Q: What surface of the target does this nanobody cover? The target is an HNH nuclease domain-containing protein from an Acidobacteriota bacterium.

Target sequence: MYYHLLRLSRADGKRTAHISNRGLASTFGTSSTTARFHLRHLADKGCIRITQRSLAGHVVEVLLPHEIPGCLQPDSAANLARLHSADFFHDRRLRCAILRRENHACFYCLRELGLESAVFDHAVPVSAGGDHSYRNVVACCFDCNSRKRNRPAIEFLRELYRSSRLSDAELDARLTALQSLQSGQLIPRLDLMRDPRPEKEPIEHSSPMESG

Starting nanobody: QVQLQESGGGLVQAGGSLTLSCAVSGLTLGSYLIGWFRQAPGKEREFVAAILWSTGSTYYTDSVKGRFTISRDNAKNTVFLQMNSLKPEDTAVYYCAATNNWSPSSLAIPRRYAYWGQGTQVTVSS

Computed backbone of the complex, before any changes:
Amino acid sequence: MYYHLLRLSRADGKRTAHISNRGLASTFGTSSTTARFHLRHLADKGCIRITQRSLAGHVVEVLLPHEIPGCLQPDSAANLARLHSADFFHDRRLRCAILRRENHACFYCLRELGLESAVFDHAVPVSAGGDHSYRNVVACCFDCNSRKRNRPAIEFLRELYRSSRLSDAELDARLTALQSLQSGQLIPRLDLMRDPRPEKEPIEHSSPMESG
Amino acid sequence: QVQLQESGGGLVQAGGSLTLSCAVSGLTLGSYLIGWFRQAPGKEREFVAAILWSTGSTYYTDSVKGRFTISRDNAKNTVFLQMNSLKPEDTAVYYCAATNNWSPSSLAIPRRYAYWGQGTQVTVSS
Repeated sequence: MYYHLLRLSRADGKRTAHISNRGLASTFGTSSTTARFHLRHLADKGCIRITQRSLAGHVVEVLLPHEIPGCLQPDSAANLARLHSADFFHDRRLRCAILRRENHACFYCLRELGLESAVFDHAVPVSAGGDHSYRNVVACCFDCNSRKRNRPAIEFLRELYRSSRLSDAELDARLTALQSLQSGQLIPRLDLMRDPRPEKEPIEHSSPMESG
Repeated sequence: QVQLQESGGGLVQAGGSLTLSCAVSGLTLGSYLIGWFRQAPGKEREFVAAILWSTGSTYYTDSVKGRFTISRDNAKNTVFLQMNSLKPEDTAVYYCAATNNWSPSSLAIPRRYAYWGQGTQVTVSS
């Protein structure tokens, strides 16, 4: 969806596209409800801005991959202080850094994530005293987020094991990753030159040869 | 700052042995899989071997099974690749890489690795 919107926005030399949920649904062979969901997710990730809404459709501003918010300037000491106190759940720019940290994988089930398919979750729920720091916010797939709901991540990981969604070795690795997360050892990458990209596009953003 | 530093590459005759090392700094390895990839001239980067830091479980591509051994030294945050019975086909740049988000079906996918070394050249002469 994102690269379709990007193409539409650039076809007339502008940064905006006029679209509808029905038109997107027709283009992608989905329901209007599914198209609305994906469009909302792109807006929530900061890949687009919905600038006008009408009965006839929407005007969306489509950001280039390097314009997508979520990278801080590389300044090691000041950036570490800001990271510690920053809100990684409500700030769309900082959510892109969490998605990059997860390296195209769901934190829980390790399934491949796209920019359109990633959601953000509290490992310890807010109702149980969880915060919005990078030590408690993860990127995951929609299925895991929906199944976990308001449960602690440790309980959900054990359920994935009991339901044969994780092997013994995968459960142990995920429990260790959760402990590393909560101790602050999984630091998000804040390279502004390395904005996130949708997974299924041929654009080389996160090449394995690139520095973090 | 995270750094992966490869060493131990060089020129060796066919049938010879080399040991590659990957020293990891700035990263707590407890949840990480550490892998070796190689890239021959004109070819894509391919998976060679990996070790899960927490358990010591090892994984190998078929072409190196029985010839290569991956191991770790917990005290030194270092991974080793012992390469025996080297062949001209093993000639490549060898890269160390690290990931905390992997499964058995994804361990050979370079995009799943967050951190990479600069590579070390291995040349096997006939």

A: It covers helical and loop residues around target positions 101–112 and 169–189. Numbering runs sequentially along each chain, not by an antibody scheme. Every structure and every verdict on binding here comes from computation, not experiment.

Q: What about serine in place of the nanobody's Arg112? This CDR3 arginine rests against target Ala105 and hydrogen-bonds to the backbone of target Leu110.

A: The candidate ranks far worse and has no reliable docked position. Serine is probably too short to replace those contacts. The start remains the incumbent, the best design so far, on which each candidate is built.

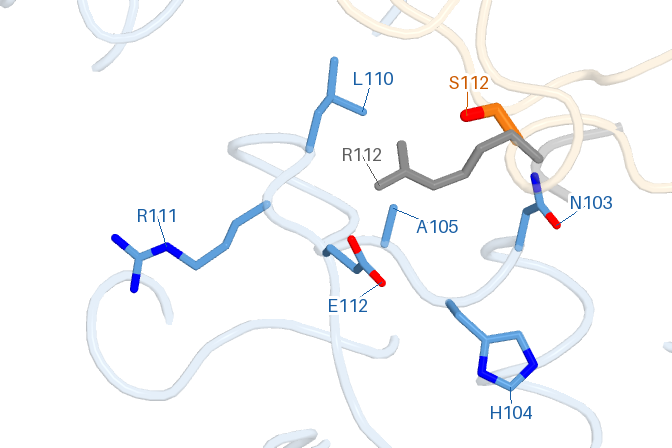
Serine (orange) in place of Arg112 (gray), with target residues including Ala105 and Leu110 in blue. Throughout, dashed lines are the polar contacts of just the one model drawn; the discussion ignores those that don't recur across predictions.

Q: And glutamine in place of Tyr32, which lies in CDR1 against target Leu186?

A: It is a far poorer predicted binder, with uncertain placement. A flexible amide may cover that leucine less well than a ring does.

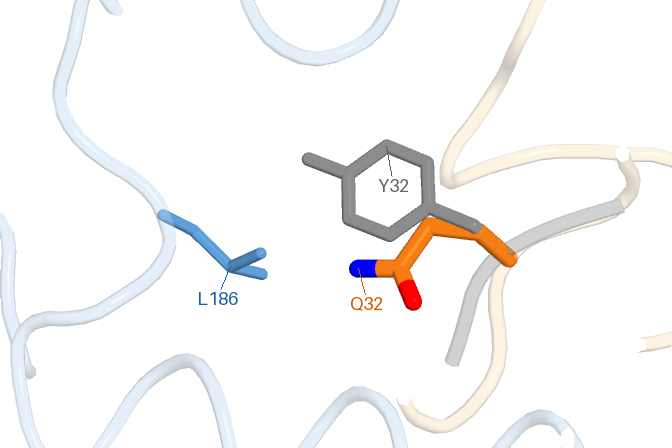
Glutamine in place of Tyr32, overlaid on the earlier pose beside target Leu186.

Q: Asn100 in CDR3 touches target Leu186, and its backbone hydrogen-bonds to target Arg174. What does tyrosine in its place do?

A: It ranks better and becomes the incumbent. In a shifted pose, Tyr100 keeps both contacts, packs against target Arg101 and Phe107, and hydrogen-bonds to target Glu102 and Arg101, including the latter's backbone. A ring with a polar tip seems to suit this partly greasy, partly charged site.

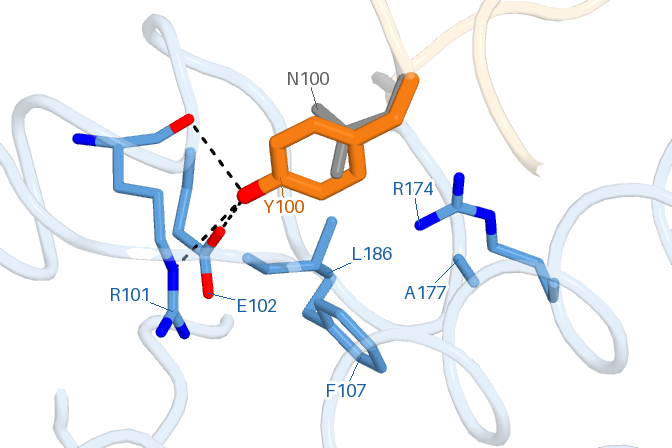
Tyrosine in place of Asn100, with target Arg101, Glu102, Phe107 and Leu186.

Q: What about asparagine in place of Ser105, a CDR3 residue without lasting target contact?

A: The ranking is about level, so serine stays. The pose moves, but asparagine finds no stable partner either.

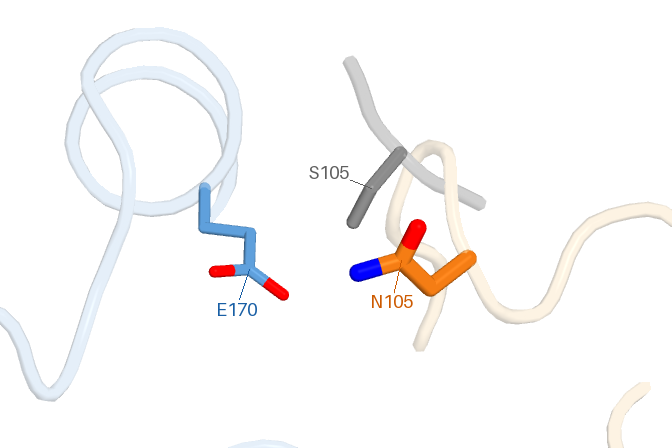
Asparagine in place of Ser105, with target Glu170.

Q: And lysine in place of CDR3's Arg111, which forms a salt bridge with target Glu112 and a backbone hydrogen bond to target Asn103?

A: The predicted effect is negative. Lysine keeps the bridge but loses the backbone bond as the pose shifts. Binder Ala114 gains contact with target Asn103, while binder Arg112 loses target Ala105 and its own bridge to Glu112. Charge alone apparently does not preserve this arrangement.

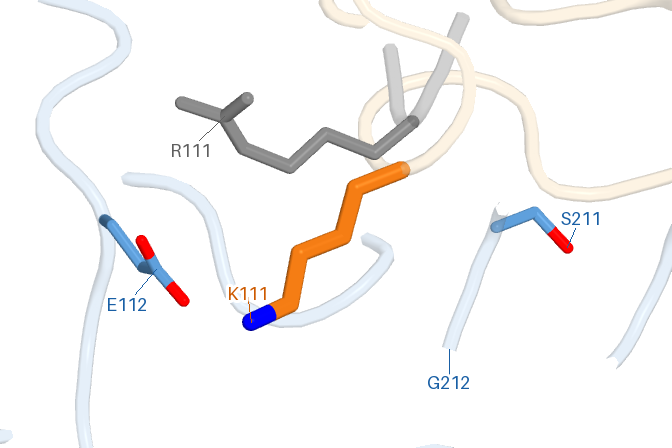
Lysine in place of binder Arg111, with target Glu112, Ser211 and Gly212.

Q: What about tryptophan in place of Tyr100, with its packing and its hydrogen bonds to target Arg101 and Glu102?

A: That ranks worse. Tryptophan packs broadly in an altered pose, and binder Asn101 gains a bond to the backbone of target Ala105. But position 100 no longer hydrogen-bonds to the Arg101 and Glu102 side chains, suggesting that tyrosine's hydroxyl matters more than extra bulk.

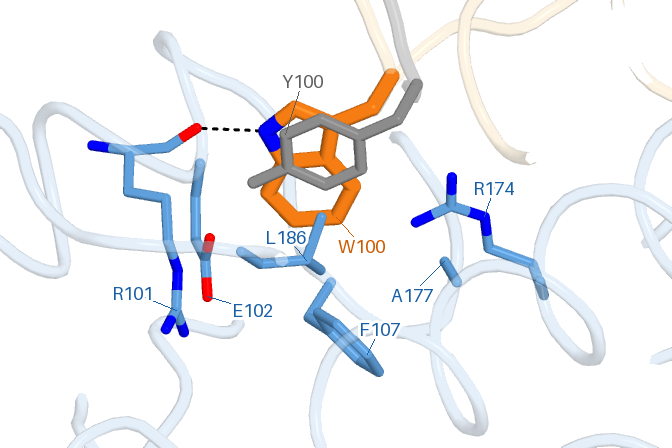
Tryptophan in place of Tyr100, with target Arg101, Glu102 and Phe107.

Q: And tyrosine in place of Arg112, which currently engages target Ala105, Leu110 and Glu112?

A: The predicted effect is strongly negative, and no dependable pose emerges. Tyrosine cannot form the salt bridge, and its rigid ring may fit poorly.

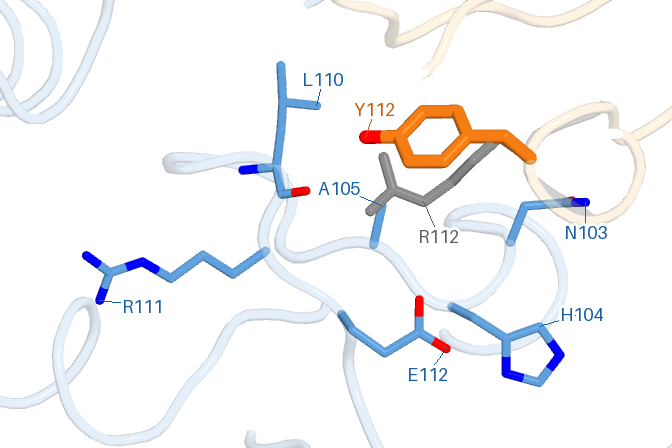
Tyrosine in place of Arg112, overlaid on the earlier pose with target Ala105, Leu110 and Glu112.

Q: The backbone of Tyr113 in CDR3 hydrogen-bonds to target Asn103. What happens with proline in its place?

A: This candidate ranks far worse and cannot be placed with confidence. Proline lacks an amide hydrogen and constrains the backbone, so it may break that bond or distort the loop.

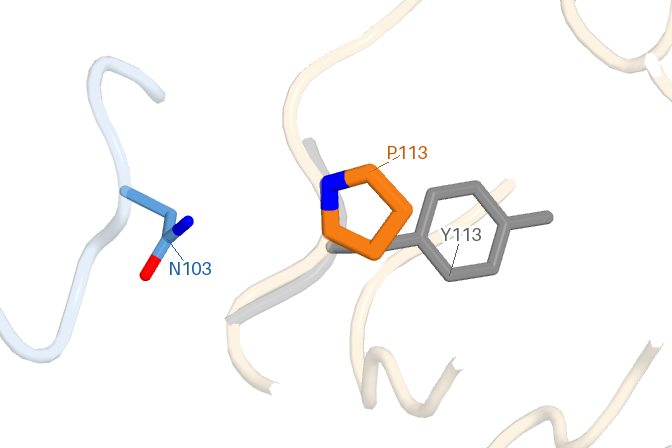
Proline in place of Tyr113, overlaid on the earlier pose beside target Asn103.

Q: What about methionine in place of CDR3's Tyr115, which only grazes target Ile187 and Arg189?

A: It is a poorer predicted binder. Methionine holds no lasting contact, though the pose adjusts and binder Arg112 and Ala114 gain contacts with target Asn103. The contacts do not readily explain the decline.

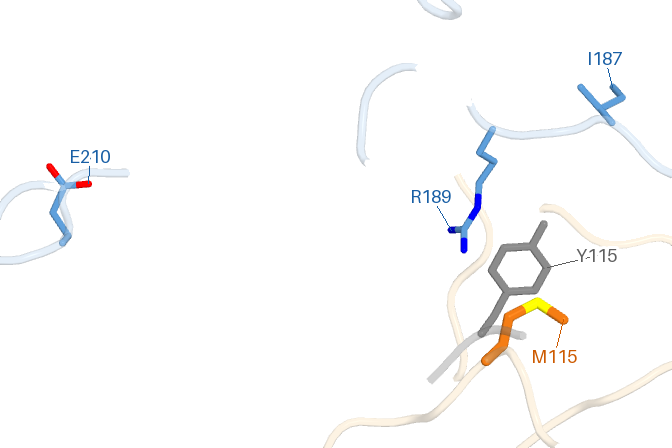
Methionine in place of Tyr115, with target Ile187, Arg189 and Glu210.

Q: And tyrosine in place of Leu52, a CDR2 residue with no consistent target contact?

A: It ranks far better and joins Tyr100 in the incumbent. The pose changes, with Tyr52 lying against target Ala173 and hydrogen-bonding to target Thr176. The longer side chain plausibly reaches a helix that leucine misses.

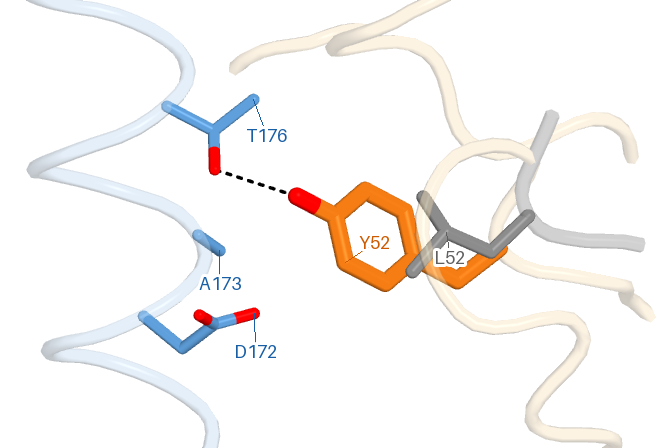
Tyrosine in place of Leu52, with target Asp172, Ala173 and Thr176.

Q: Asn101 in CDR3 hydrogen-bonds to target Glu102 and Arg174 and touches target Ala105. What does methionine in its place do?

A: The predicted effect is positive, making this the incumbent. Met101 packs against target Glu102, Ala105, Phe107 and Leu110. Binder Ala114 gains a contact, while binder Tyr32, Arg112 and Tyr113 give some up. Covering this largely nonpolar patch seems to outweigh the lost hydrogen bonds.

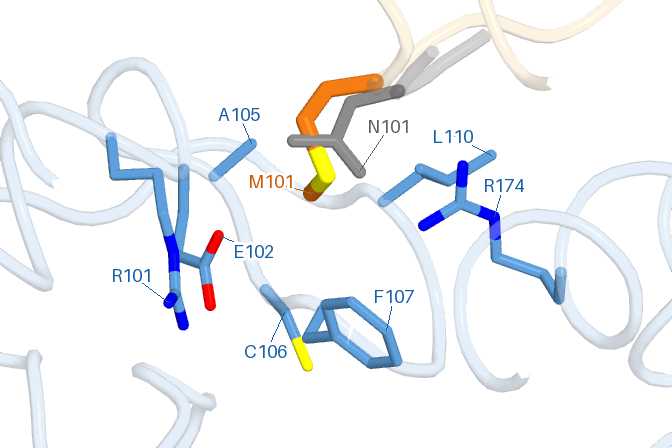
Methionine in place of Asn101, with target Glu102, Ala105, Phe107 and Leu110.

Q: Binder Tyr52 now just brushes target Asp172, Ala173 and Thr176. What about leucine back in its place?

A: The result is a far poorer predicted binder. The pose shifts and leucine again finds no steady partner. Tyrosine may help orient the nanobody more than its light contacts suggest.

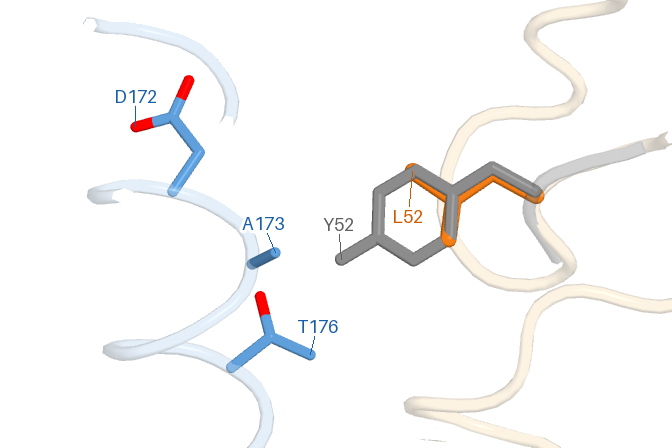
Leucine in place of Tyr52, with target Asp172, Ala173 and Thr176.

Q: And serine in place of Ile109, a CDR3 residue with no persistent target contact?

A: The predicted effect is neutral, and the incumbent stands. Serine also stays unengaged, although binder Tyr32 regains target Leu186.

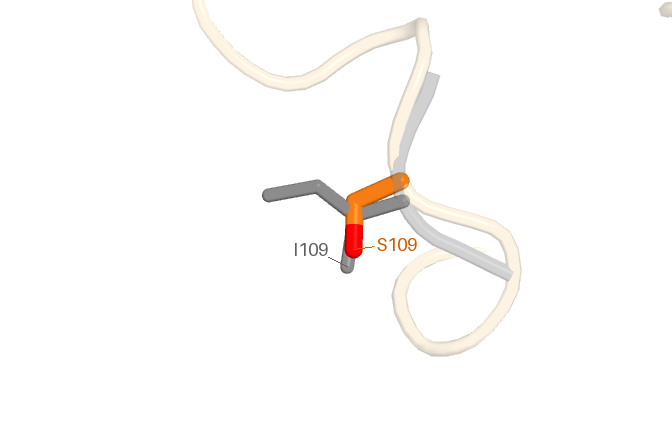
Serine in place of Ile109, with no target residue near enough to draw.

Q: What about glutamine in place of CDR3's Ala114, which touches target Asn103?

A: It ranks about the same, so alanine stays. Glutamine keeps that contact and adds a hydrogen bond to the backbone of target Arg101, perhaps offset by the cost of immobilizing a flexible side chain.

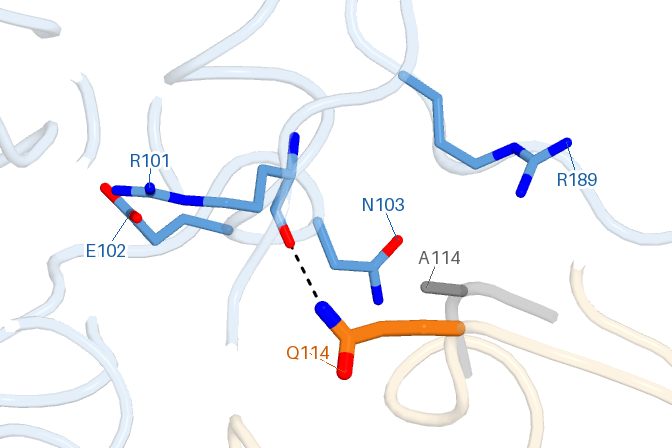
Glutamine in place of Ala114, with target Arg101 and Asn103.

Q: And histidine in place of binder Arg111, which pairs with target Glu112 and bonds through its backbone to target Asn103?

A: The ranking hardly moves, and arginine is retained. Histidine preserves the backbone bond while packing against and hydrogen-bonding to Glu112. Given lysine's result in an earlier incumbent, geometry may matter more here than charge.

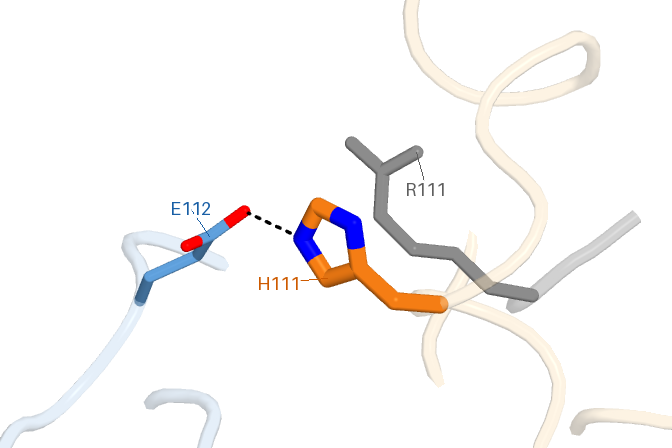
Histidine in place of binder Arg111, with target Glu112.

Q: Ser31 in CDR1 sits against target Thr176 and Ala177 and hydrogen-bonds to target Ser180. How does leucine in its place fare?

A: This mutation ranks far worse. The local packing survives, but the hydrogen bond goes and the pose shifts. Binder Tyr100 loses packing with target Arg101 and Phe107, and binder Arg111 loses its backbone bond, despite gains at binder Thr28 and Arg112. Leucine's bulk probably displaces the nanobody.

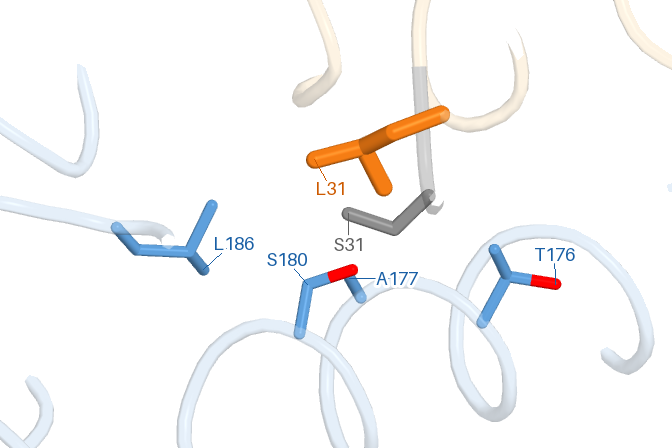
Leucine in place of Ser31, with target Thr176, Ala177 and Ser180.

Q: What about glutamate in place of Met101, which covers target Glu102, Ala105, Phe107 and Leu110?

A: The predicted effect is strongly negative, leaving no trustworthy pose. A negative charge likely suits neither the nonpolar patch nor neighboring Glu102.

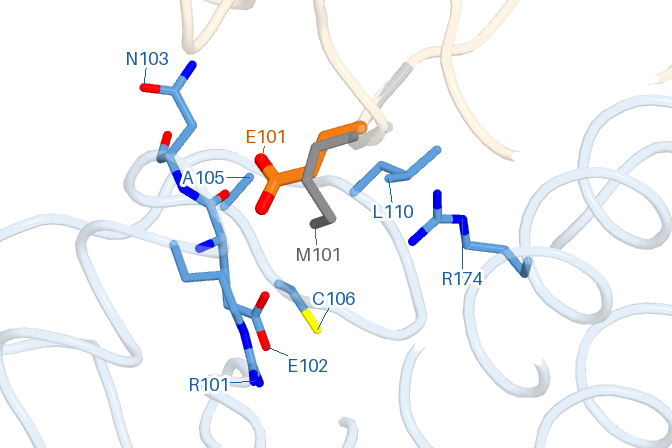
Glutamate in place of Met101, overlaid on the earlier pose with target Glu102, Ala105 and Leu110.

Q: And histidine in place of Arg112, now bonded through its backbone to target Asn103 and through its side chain to target Leu110's backbone?

A: It is a comparable predicted binder, so the incumbent holds. Histidine keeps the Asn103 bond and trades Leu110 for a hydrogen bond to target Glu112. It may offer a polar fit that serine and tyrosine lack, though those mutations sit in earlier incumbents.

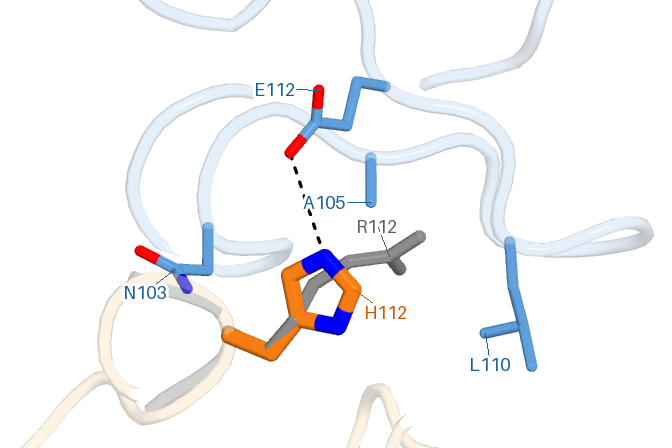
Histidine in place of Arg112, with target Asn103, Leu110 and Glu112.

Q: Which design ranks best overall?

A: The one with tyrosine in place of Leu52, tyrosine in place of Asn100 and methionine in place of Asn101. It ranks far better than the start, with a confidently predicted interface.

Final nanobody: QVQLQESGGGLVQAGGSLTLSCAVSGLTLGSYLIGWFRQAPGKEREFVAAIYWSTGSTYYTDSVKGRFTISRDNAKNTVFLQMNSLKPEDTAVYYCAATYMWSPSSLAIPRRYAYWGQGTQVTVSS

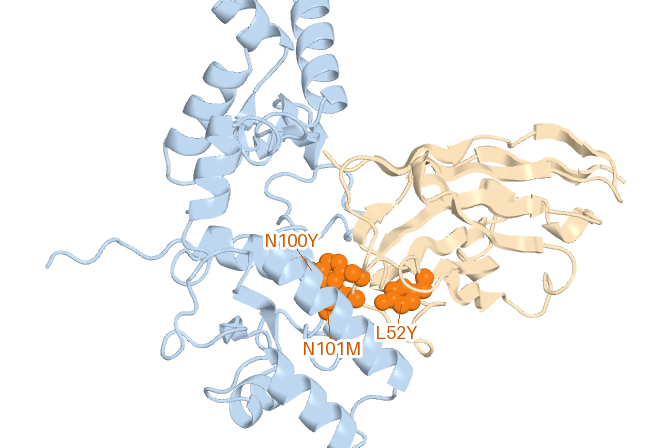
The whole final complex, with the target pale blue, the binder pale orange and the mutated side chains as orange spheres.

Q: What does this target want from a binder?

A: The predictions favor an interface centered on CDR3. Tyrosine at 100 combines packing with hydrogen bonds to target Arg101 and Glu102, while methionine at 101 covers target Ala105, Phe107 and Leu110. Binder positions 111 and 112 favor hydrogen bonding to the target loop carrying Asn103 and Glu112, through arginine or, at either position singly, histidine. Against the helix carrying target Thr176, the predictions prefer a small polar serine at 31 and tyrosine at 52.

They disfavor leucine at 31 or 52, tryptophan at 100, glutamate at 101, lysine at 111, and serine or tyrosine at 112. They also favor keeping binder Tyr32, Tyr113 and Tyr115, however modest their contacts look. Binder positions 105, 109 and 114 tolerate the mutations tried, without predicted gain.